Fitting a nanobody to a nucleotidyl transferase domain

The site posed a problem of mixed chemistry: a helix carrying acidic side chains alongside hydrophobic ones, next to a strand whose backbone offered hydrogen bonds. The target was a polymerase nucleotidyl transferase domain-containing protein from unclassified Nitrospirota, possibly just one domain of it, and the binder was a nanobody. All structures and binding outcomes here came from computation, and none was measured.

Target sequence: MQTILYYKKNSLKYLSKIEKYAIKQFVKLIKTALGENLIDIEIFGSKVRGDFTQESDIDILIIVKDRTLDVMDKVGDIASELIFKYNLPLSPVVFSEYEYKINTDMLSPFTLNVKAEGVKL

Starting nanobody: QVQLVESGGGLVQAGGSLRLSCAVSGRTFSDIEFGWFRQAPGKEREFVAGIGWSRGYTYVADSAKGRFTISRDNAKNSVYLQMDSLKPEDTALYYCAAVELRPHGGGYRFRPIFYWGQGTQVTVSS

Structure prediction before any mutation:
Amino acid sequence: MQTILYYKKNSLKYLSKIEKYAIKQFVKLIKTALGENLIDIEIFGSKVRGDFTQESDIDILIIVKDRTLDVMDKVGDIASELIFKYNLPLSPVVFSEYEYKINTDMLSPFTLNVKAEGVKL
Amino acid sequence: QVQLVESGGGLVQAGGSLRLSCAVSGRTFSDIEFGWFRQAPGKEREFVAGIGWSRGYTYVADSAKGRFTISRDNAKNSVYLQMDSLKPEDTALYYCAAVELRPHGGGYRFRPIFYWGQGTQVTVSS
């Protein structure tokens, strides 16, 4: 009898319909703005784990090839638009590939948590 | 700290126009998004229009699309909402808002800081 393996359960089940829609719009705008510079975009944190409160942020990791001032301006601008339009407390976290690798190699609690709970968008 | 003071509200007949102004004081930030929100009696506050800093564009709620235009004048530290083809449903208290969204202390994480004005009343009569 083979062991039934489970994977991450319905990882987006703690998001409302409006939250899912807003995050989908955020991802679309980020992909368009960053193009080939975008390596990865994931949701993590309490909205994935299920231990959120009314005051919890929606945590989104963005990994890019080069984390320039232009990238940070674009991410901030796009996030601000969605925060206004949907009244959502988006909290982007932006790393370059290099910065993320260094933090992972150092076993930072942040990157270990994201690797355990992050859901690709 | 950023302070926002709205003006330009008033009573107008349906089909008319008003221009709202928002004076921004304290200091000017290049990384500040500005917007207009409104709240009618017994309803939740809703987004009306916003204007970005990085992509140089505006965005408007569906209910105001084609009728309202947001603009900013950084030299005068002011944000404007031009409201045309006004309807009784536009009657509300209108708020200027700002969100400052940038990493602090050289970090990787964006943390929003919100600023709100006290509001200006717009009343549209039939």

Numbering runs sequentially along each chain rather than following an antibody scheme. In the starting model, CDR1, CDR2 and part of the framework faced the target helix around D77 to K85, while CDR3 reached across it to the strand around S91 to V94. Each variant was made from the running best and compared with it.

The first substitution, G35T, replaced a CDR1 glycine that only grazed target F84. The variant was predicted to bind far more weakly. It could not be placed reliably on the target, so there were no new contacts to read. A branched side chain may have crowded the space around F84 or disturbed the nanobody's own packing.

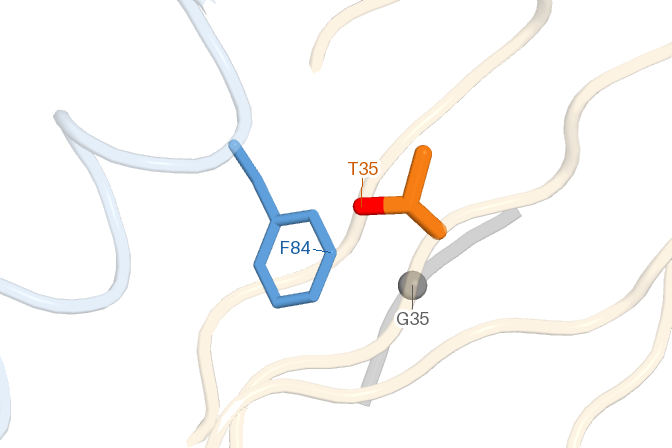
G35T beside target F84, with the old side chain in gray, the new one in orange and target residues in blue. The close-ups each come from a single predicted structure, whose polar contacts are dashed; some don't hold up in repeat predictions, and the text doesn't count them.

Y108T shortened a CDR3 tyrosine that lay against target R67, V94, F95 and E99 and paired its backbone with V94. Predicted binding was worse. Threonine kept the backbone pairing and the contacts with R67 and V94 but lost F95 and E99, suggesting that the side chain's reach mattered. A new salt bridge from binder R111 to target D57 was not enough to compensate.

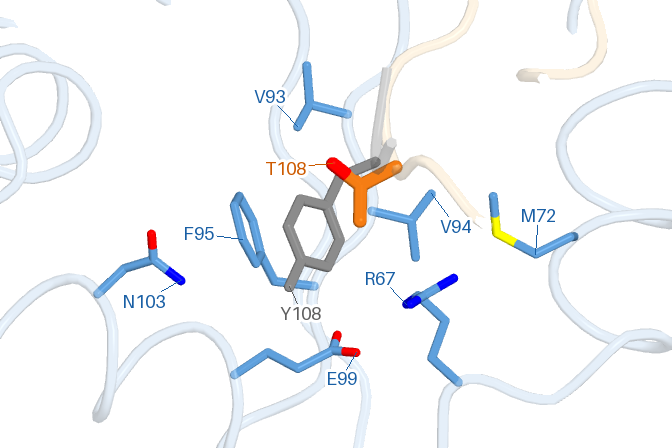
Y108T among target R67, V94, F95 and E99.

Also in CDR3, P103G removed a proline that rested on target M72. This variant was predicted to bind much worse, and the model gave no trustworthy arrangement of the complex. Exchanging the most constrained residue for the most flexible one probably loosened the loop, besides removing a hydrophobic contact.

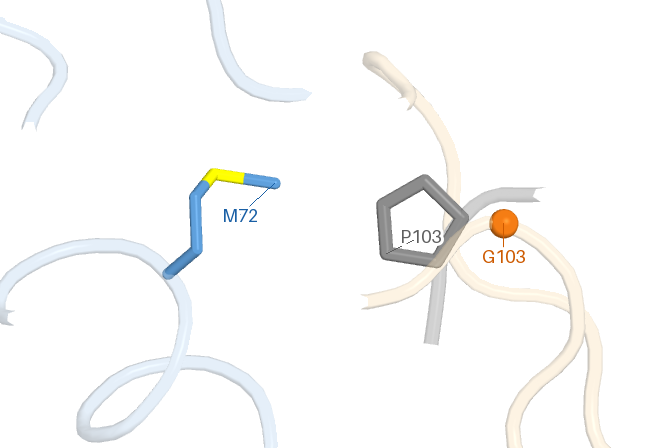
P103G next to target M72.

R55W changed a CDR2 arginine that formed salt bridges with target D77 and E81, touched I78 and made a backbone hydrogen bond to D77. Much weaker binding was predicted. With no dependable complex to inspect, the cause stayed uncertain: the lost charge, the bulk of the indole, or both.

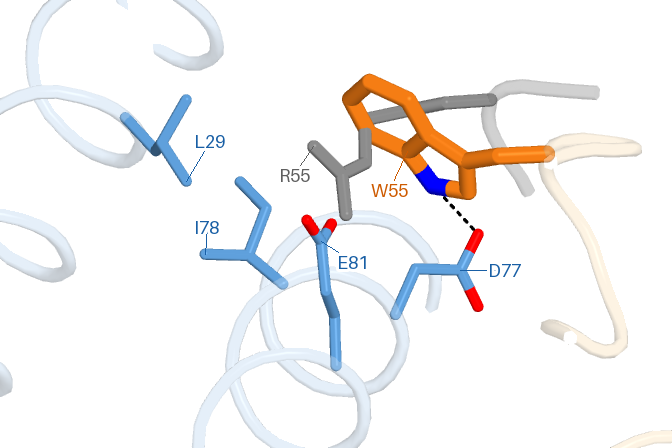
R55W with target D77, I78 and E81.

Nearby in CDR2, Y59L replaced a tyrosine lying against target E81 and K85. The leucine variant was predicted to bind far worse, and its position on the target was again unresolved. A flat ring with a polar tip plausibly suited these long, charged side chains better than a shorter, branched hydrocarbon did.

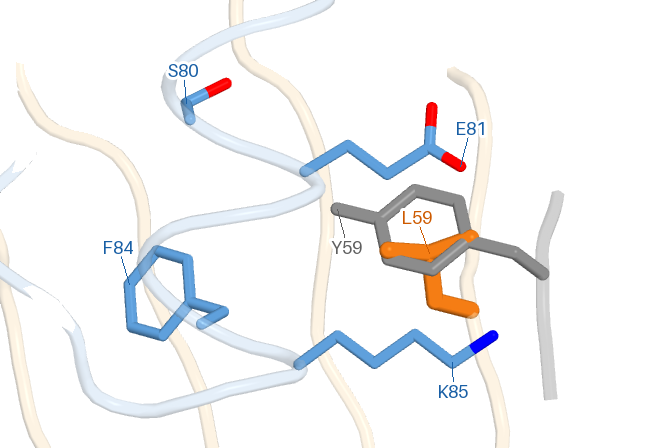
Y59L facing target S80, E81, F84 and K85.

S54I enlarged a CDR2 serine that touched target D73 and D77 and made a backbone hydrogen bond to D77. It was predicted to bind more weakly. Isoleucine still touched D73 but lost both interactions with D77, as might be expected of a greasy side chain set between carboxylates.

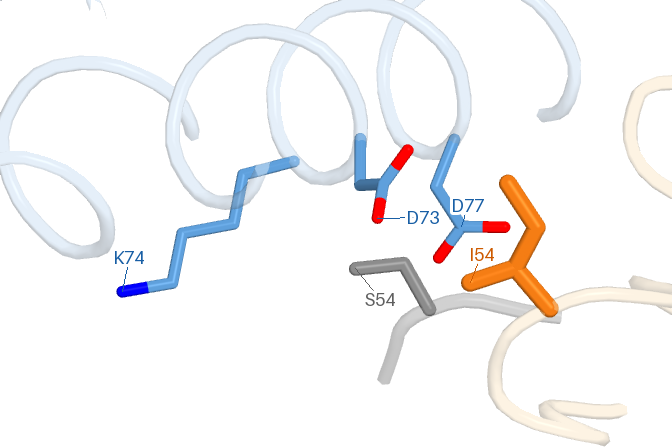
S54I near target D73, K74 and D77.

In CDR1, E33H replaced a glutamate that contacted target S80 and F84 and sat close to the like charge of D77. The variant was predicted to bind more tightly and became the running best. Histidine touched D77 and S80 and hydrogen-bonded to D77. Binder Y59 gained contact with F84, although W53 and S54 lost their backbone bonds to D77. Relief of charge repulsion was a likely reason for the gain.

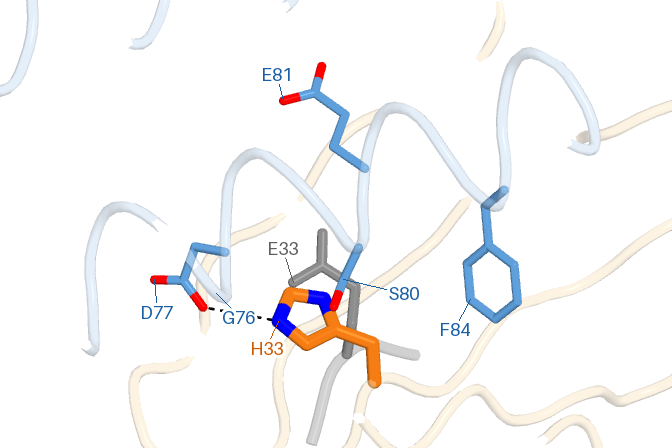
E33H with target D77, S80 and F84.

On this new background, L101M exchanged a CDR3 leucine that now touched only target G76. Predicted binding was essentially unchanged, and leucine stayed. Methionine reached I83 as well, but binder P112 lost contact with target P89, and binder D31 came near the like charge of target D73. Either hydrophobic side chain seemed adequate here.

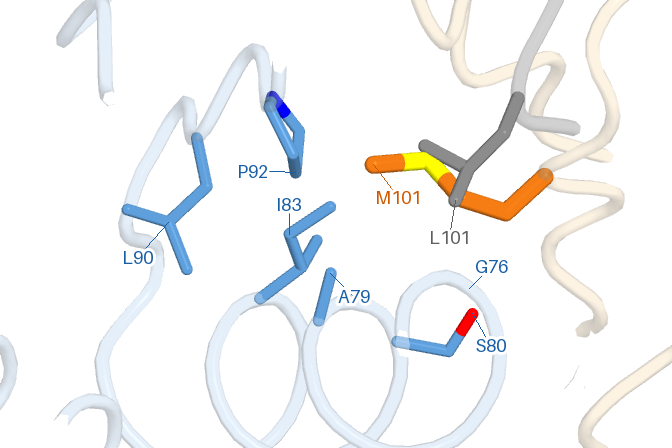
L101M near target G76 and I83.

G35P returned to the CDR1 glycine at the edge of target F84. The result was weaker predicted binding. Proline made fuller contact with F84, as did binder F114, but Y59 lost target K85, V99 lost S80 and P112 lost P89. Together with the threonine result, this suggested that added bulk at position 35 disrupted the surrounding fit.

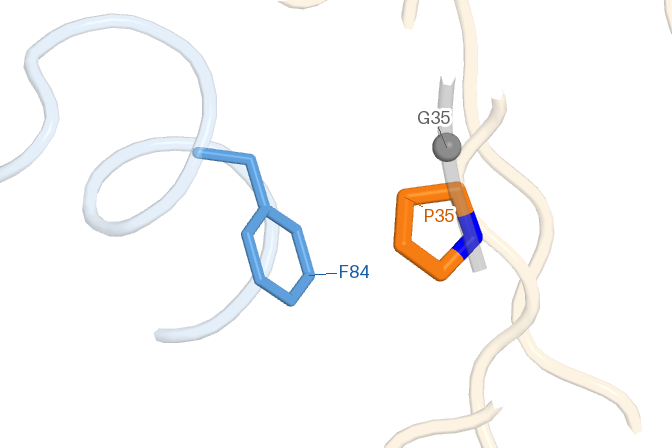
G35P beside target F84.

V99L lengthened a CDR3 valine that sat against target S80, I83 and F84. This variant was predicted to bind better and took over as the running best. Leucine touched the same residues, so the contacts did not fully explain the gain, though its extra carbon may have filled the hydrophobic patch more snugly. Elsewhere, binder W53 regained its contacts with G76 and D77, while R55 lost its salt bridge to D77.

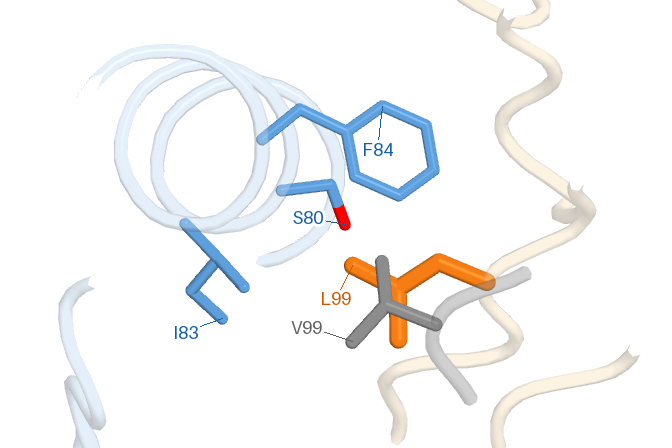
V99L against target S80, I83 and F84.

W53A removed a CDR2 indole that covered target D73, G76 and D77, at a position that also made a backbone hydrogen bond to D77. Tighter binding was predicted, and the substitution was carried forward with E33H and V99L. Alanine kept only the backbone bond, but binder H33 gained contact with G76 and a hydrogen bond to S80, and Y57 reached I78. The large ring had probably kept its neighbors from settling onto the helix.

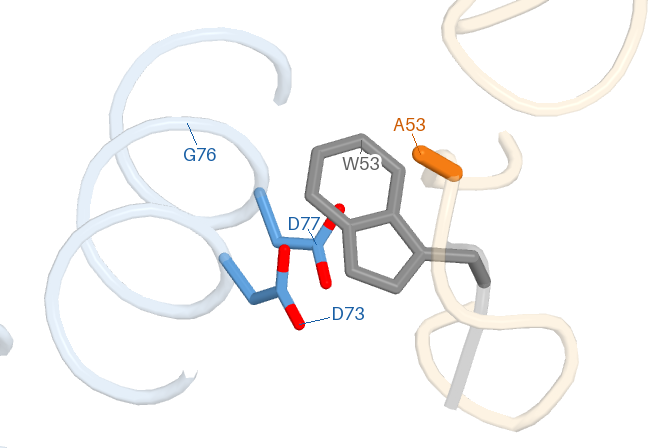
W53A with target D73, G76 and D77.

Y108R revisited the CDR3 tyrosine that lay across target R67, V94, F95 and E99. It was predicted to bind about as well as the running best and was not kept. Arginine lost E99 and brought a like charge near R67, yet held R67, V94, F95 and the backbone pairing. Since threonine had fallen short of F95, length appeared more important here than aromaticity.

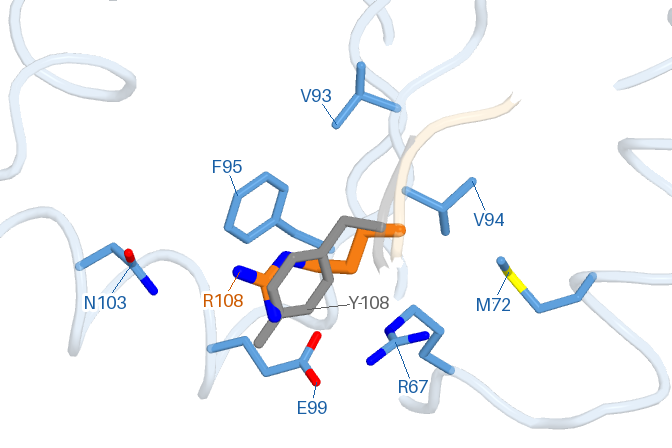
Y108R among target R67, V94, F95 and E99.

R55L replaced the CDR2 arginine, which by this stage had no persistent contact with the target. The prediction showed no real change in binding, and arginine remained. Leucine made no lasting contact either, while binder Y57 lost I78 and Y59 lost its hydrogen bonds to S80. The charge was apparently dispensable here, so the earlier tryptophan result could have reflected either bulk or the different background.

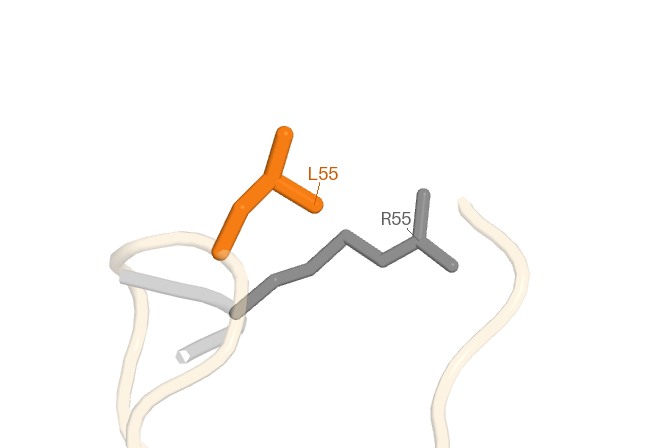
R55L, with no target residue close enough to be drawn.

F110Y added a hydroxyl to a CDR3 phenylalanine nestled among target M72, V75, G76, P92 and V94, with backbone hydrogen bonds to S91 and P92. The variant was predicted to bind far more weakly. The backbone bonds survived, but of the ring's partners only M72 remained. This hydrophobic pocket between helix and strand probably had neither room nor a polar partner for the hydroxyl.

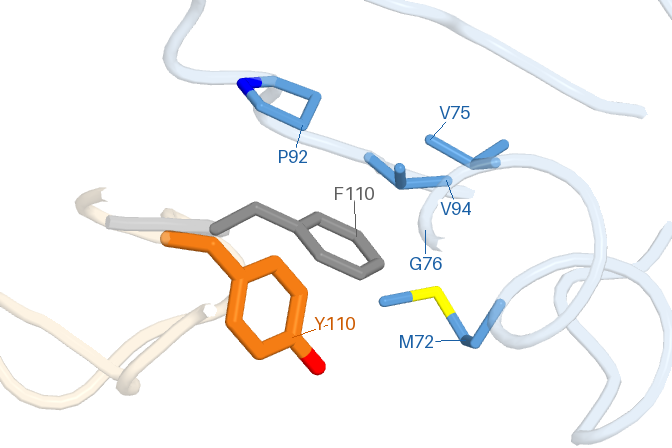
F110Y among target M72, V75, G76, P92 and V94.

At the next CDR3 position, R111K swapped an arginine that only brushed target S91. Predicted binding stayed about level, and the running best was retained. Lysine formed a salt bridge with target D57, but such a pair at the interface's edge may gain little over interacting with water.

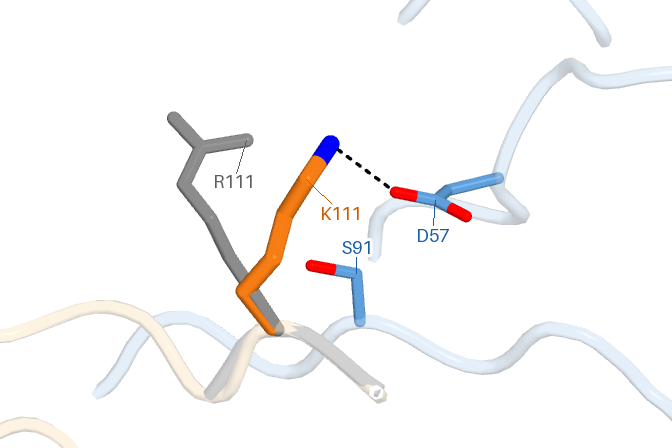
R111K near target D57 and S91.

F110W put a larger ring in place of the phenylalanine that occupied the pocket lined by target M72, V75, G76, P92 and V94. Binding was predicted to be much worse. Tryptophan kept M72, P92 and the backbone bonds but lost V75, G76 and V94, and binder Y59 lost its hydrogen bonds to S80. Like tyrosine, it seemed too large to seat properly.

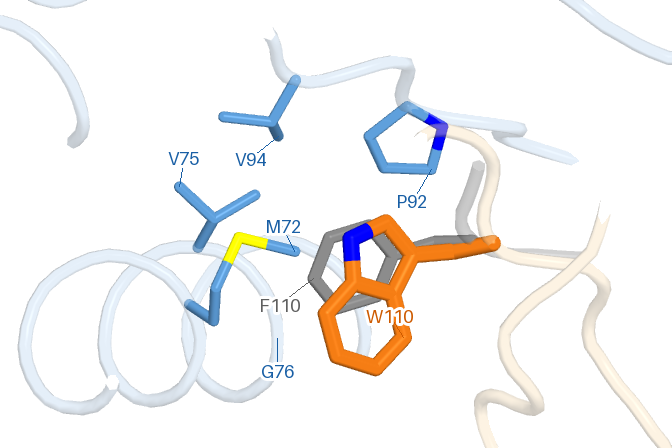
F110W among target M72, V75, G76, P92 and V94.

H33A trimmed the CDR1 histidine, which touched target G76, D77 and S80 and hydrogen-bonded to the latter two. The variant was predicted to bind about equally well, and histidine was kept. Alanine touched only F84, while binder S54 shifted its hydrogen bond from D77 to D73. This suggested that the benefit of E33H had come mainly from removing the acid, rather than from histidine's own bonds.

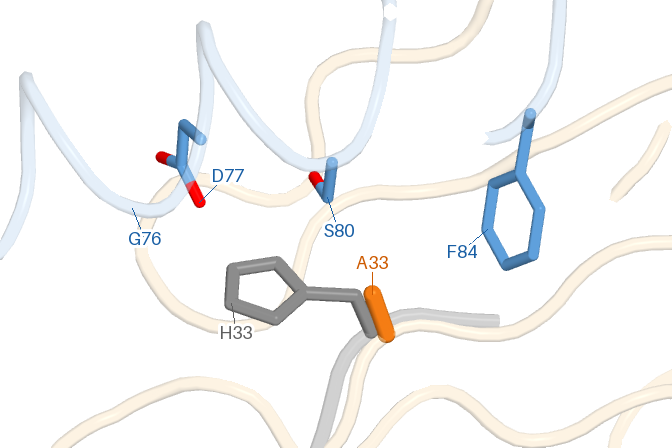
H33A with target G76, D77, S80 and F84.

P103K placed a long, charged side chain where the CDR3 proline met target M72. It was predicted to bind worse. Lysine found no stable partner, and binder L101 lost its contacts with target A79, S80 and I83. As with glycine, the likely explanation was that proline had helped hold the loop in shape.

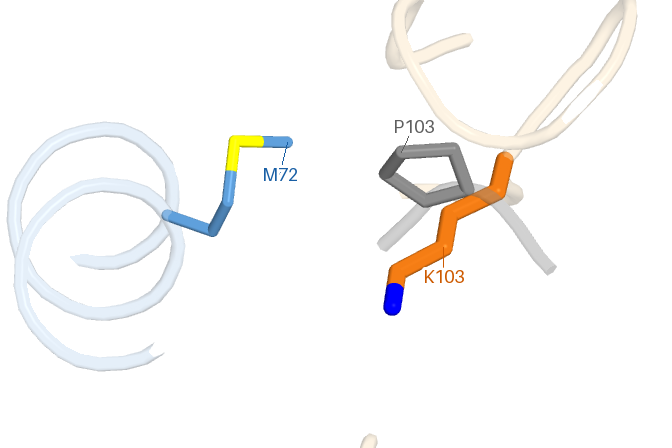
P103K next to target M72.

The best design overall was therefore E33H/W53A/V99L, which had a confidently modelled interface and was predicted to bind far more tightly than the starting nanobody.

Final nanobody: QVQLVESGGGLVQAGGSLRLSCAVSGRTFSDIHFGWFRQAPGKEREFVAGIGASRGYTYVADSAKGRFTISRDNAKNSVYLQMDSLKPEDTALYYCAALELRPHGGGYRFRPIFYWGQGTQVTVSS

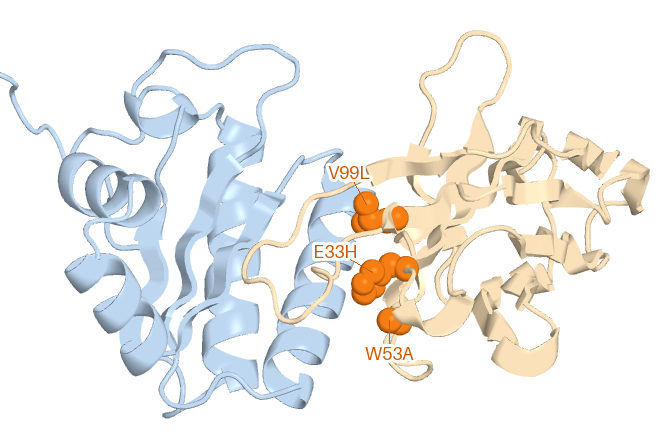
The final complex, with the target in pale blue, the binder in pale orange and the side chains that differ from the start as orange spheres.

For this target, the predictions favored a close hydrophobic fit at two places. Binder F110 filled the pocket between helix and strand, where neither tyrosine nor tryptophan served. Around target I83 and F84, leucine was preferred to valine at binder position 99 and glycine to threonine or proline at 35, with F37, F47 and F114 completing the patch, though these were never varied. The rest of CDR3 did best with proline at 103 and a long side chain at 108 reaching target F95, while the backbones of 108 and 110 paired with the strand. R109 bridged to target D59 but also went untested.

Along the acidic face of the helix, the predictions favored a nonacidic residue at binder position 33, a small one at 53, serine over isoleucine at 54 and tyrosine over leucine at 59. Positions 55, 101 and 111 allowed some latitude, although tryptophan at 55 fared badly in the starting design. The things to avoid were negative charge beside target D77, bulky hydrophobic groups against its acidic neighborhood, a loosened CDR3 and anything larger than phenylalanine in the pocket.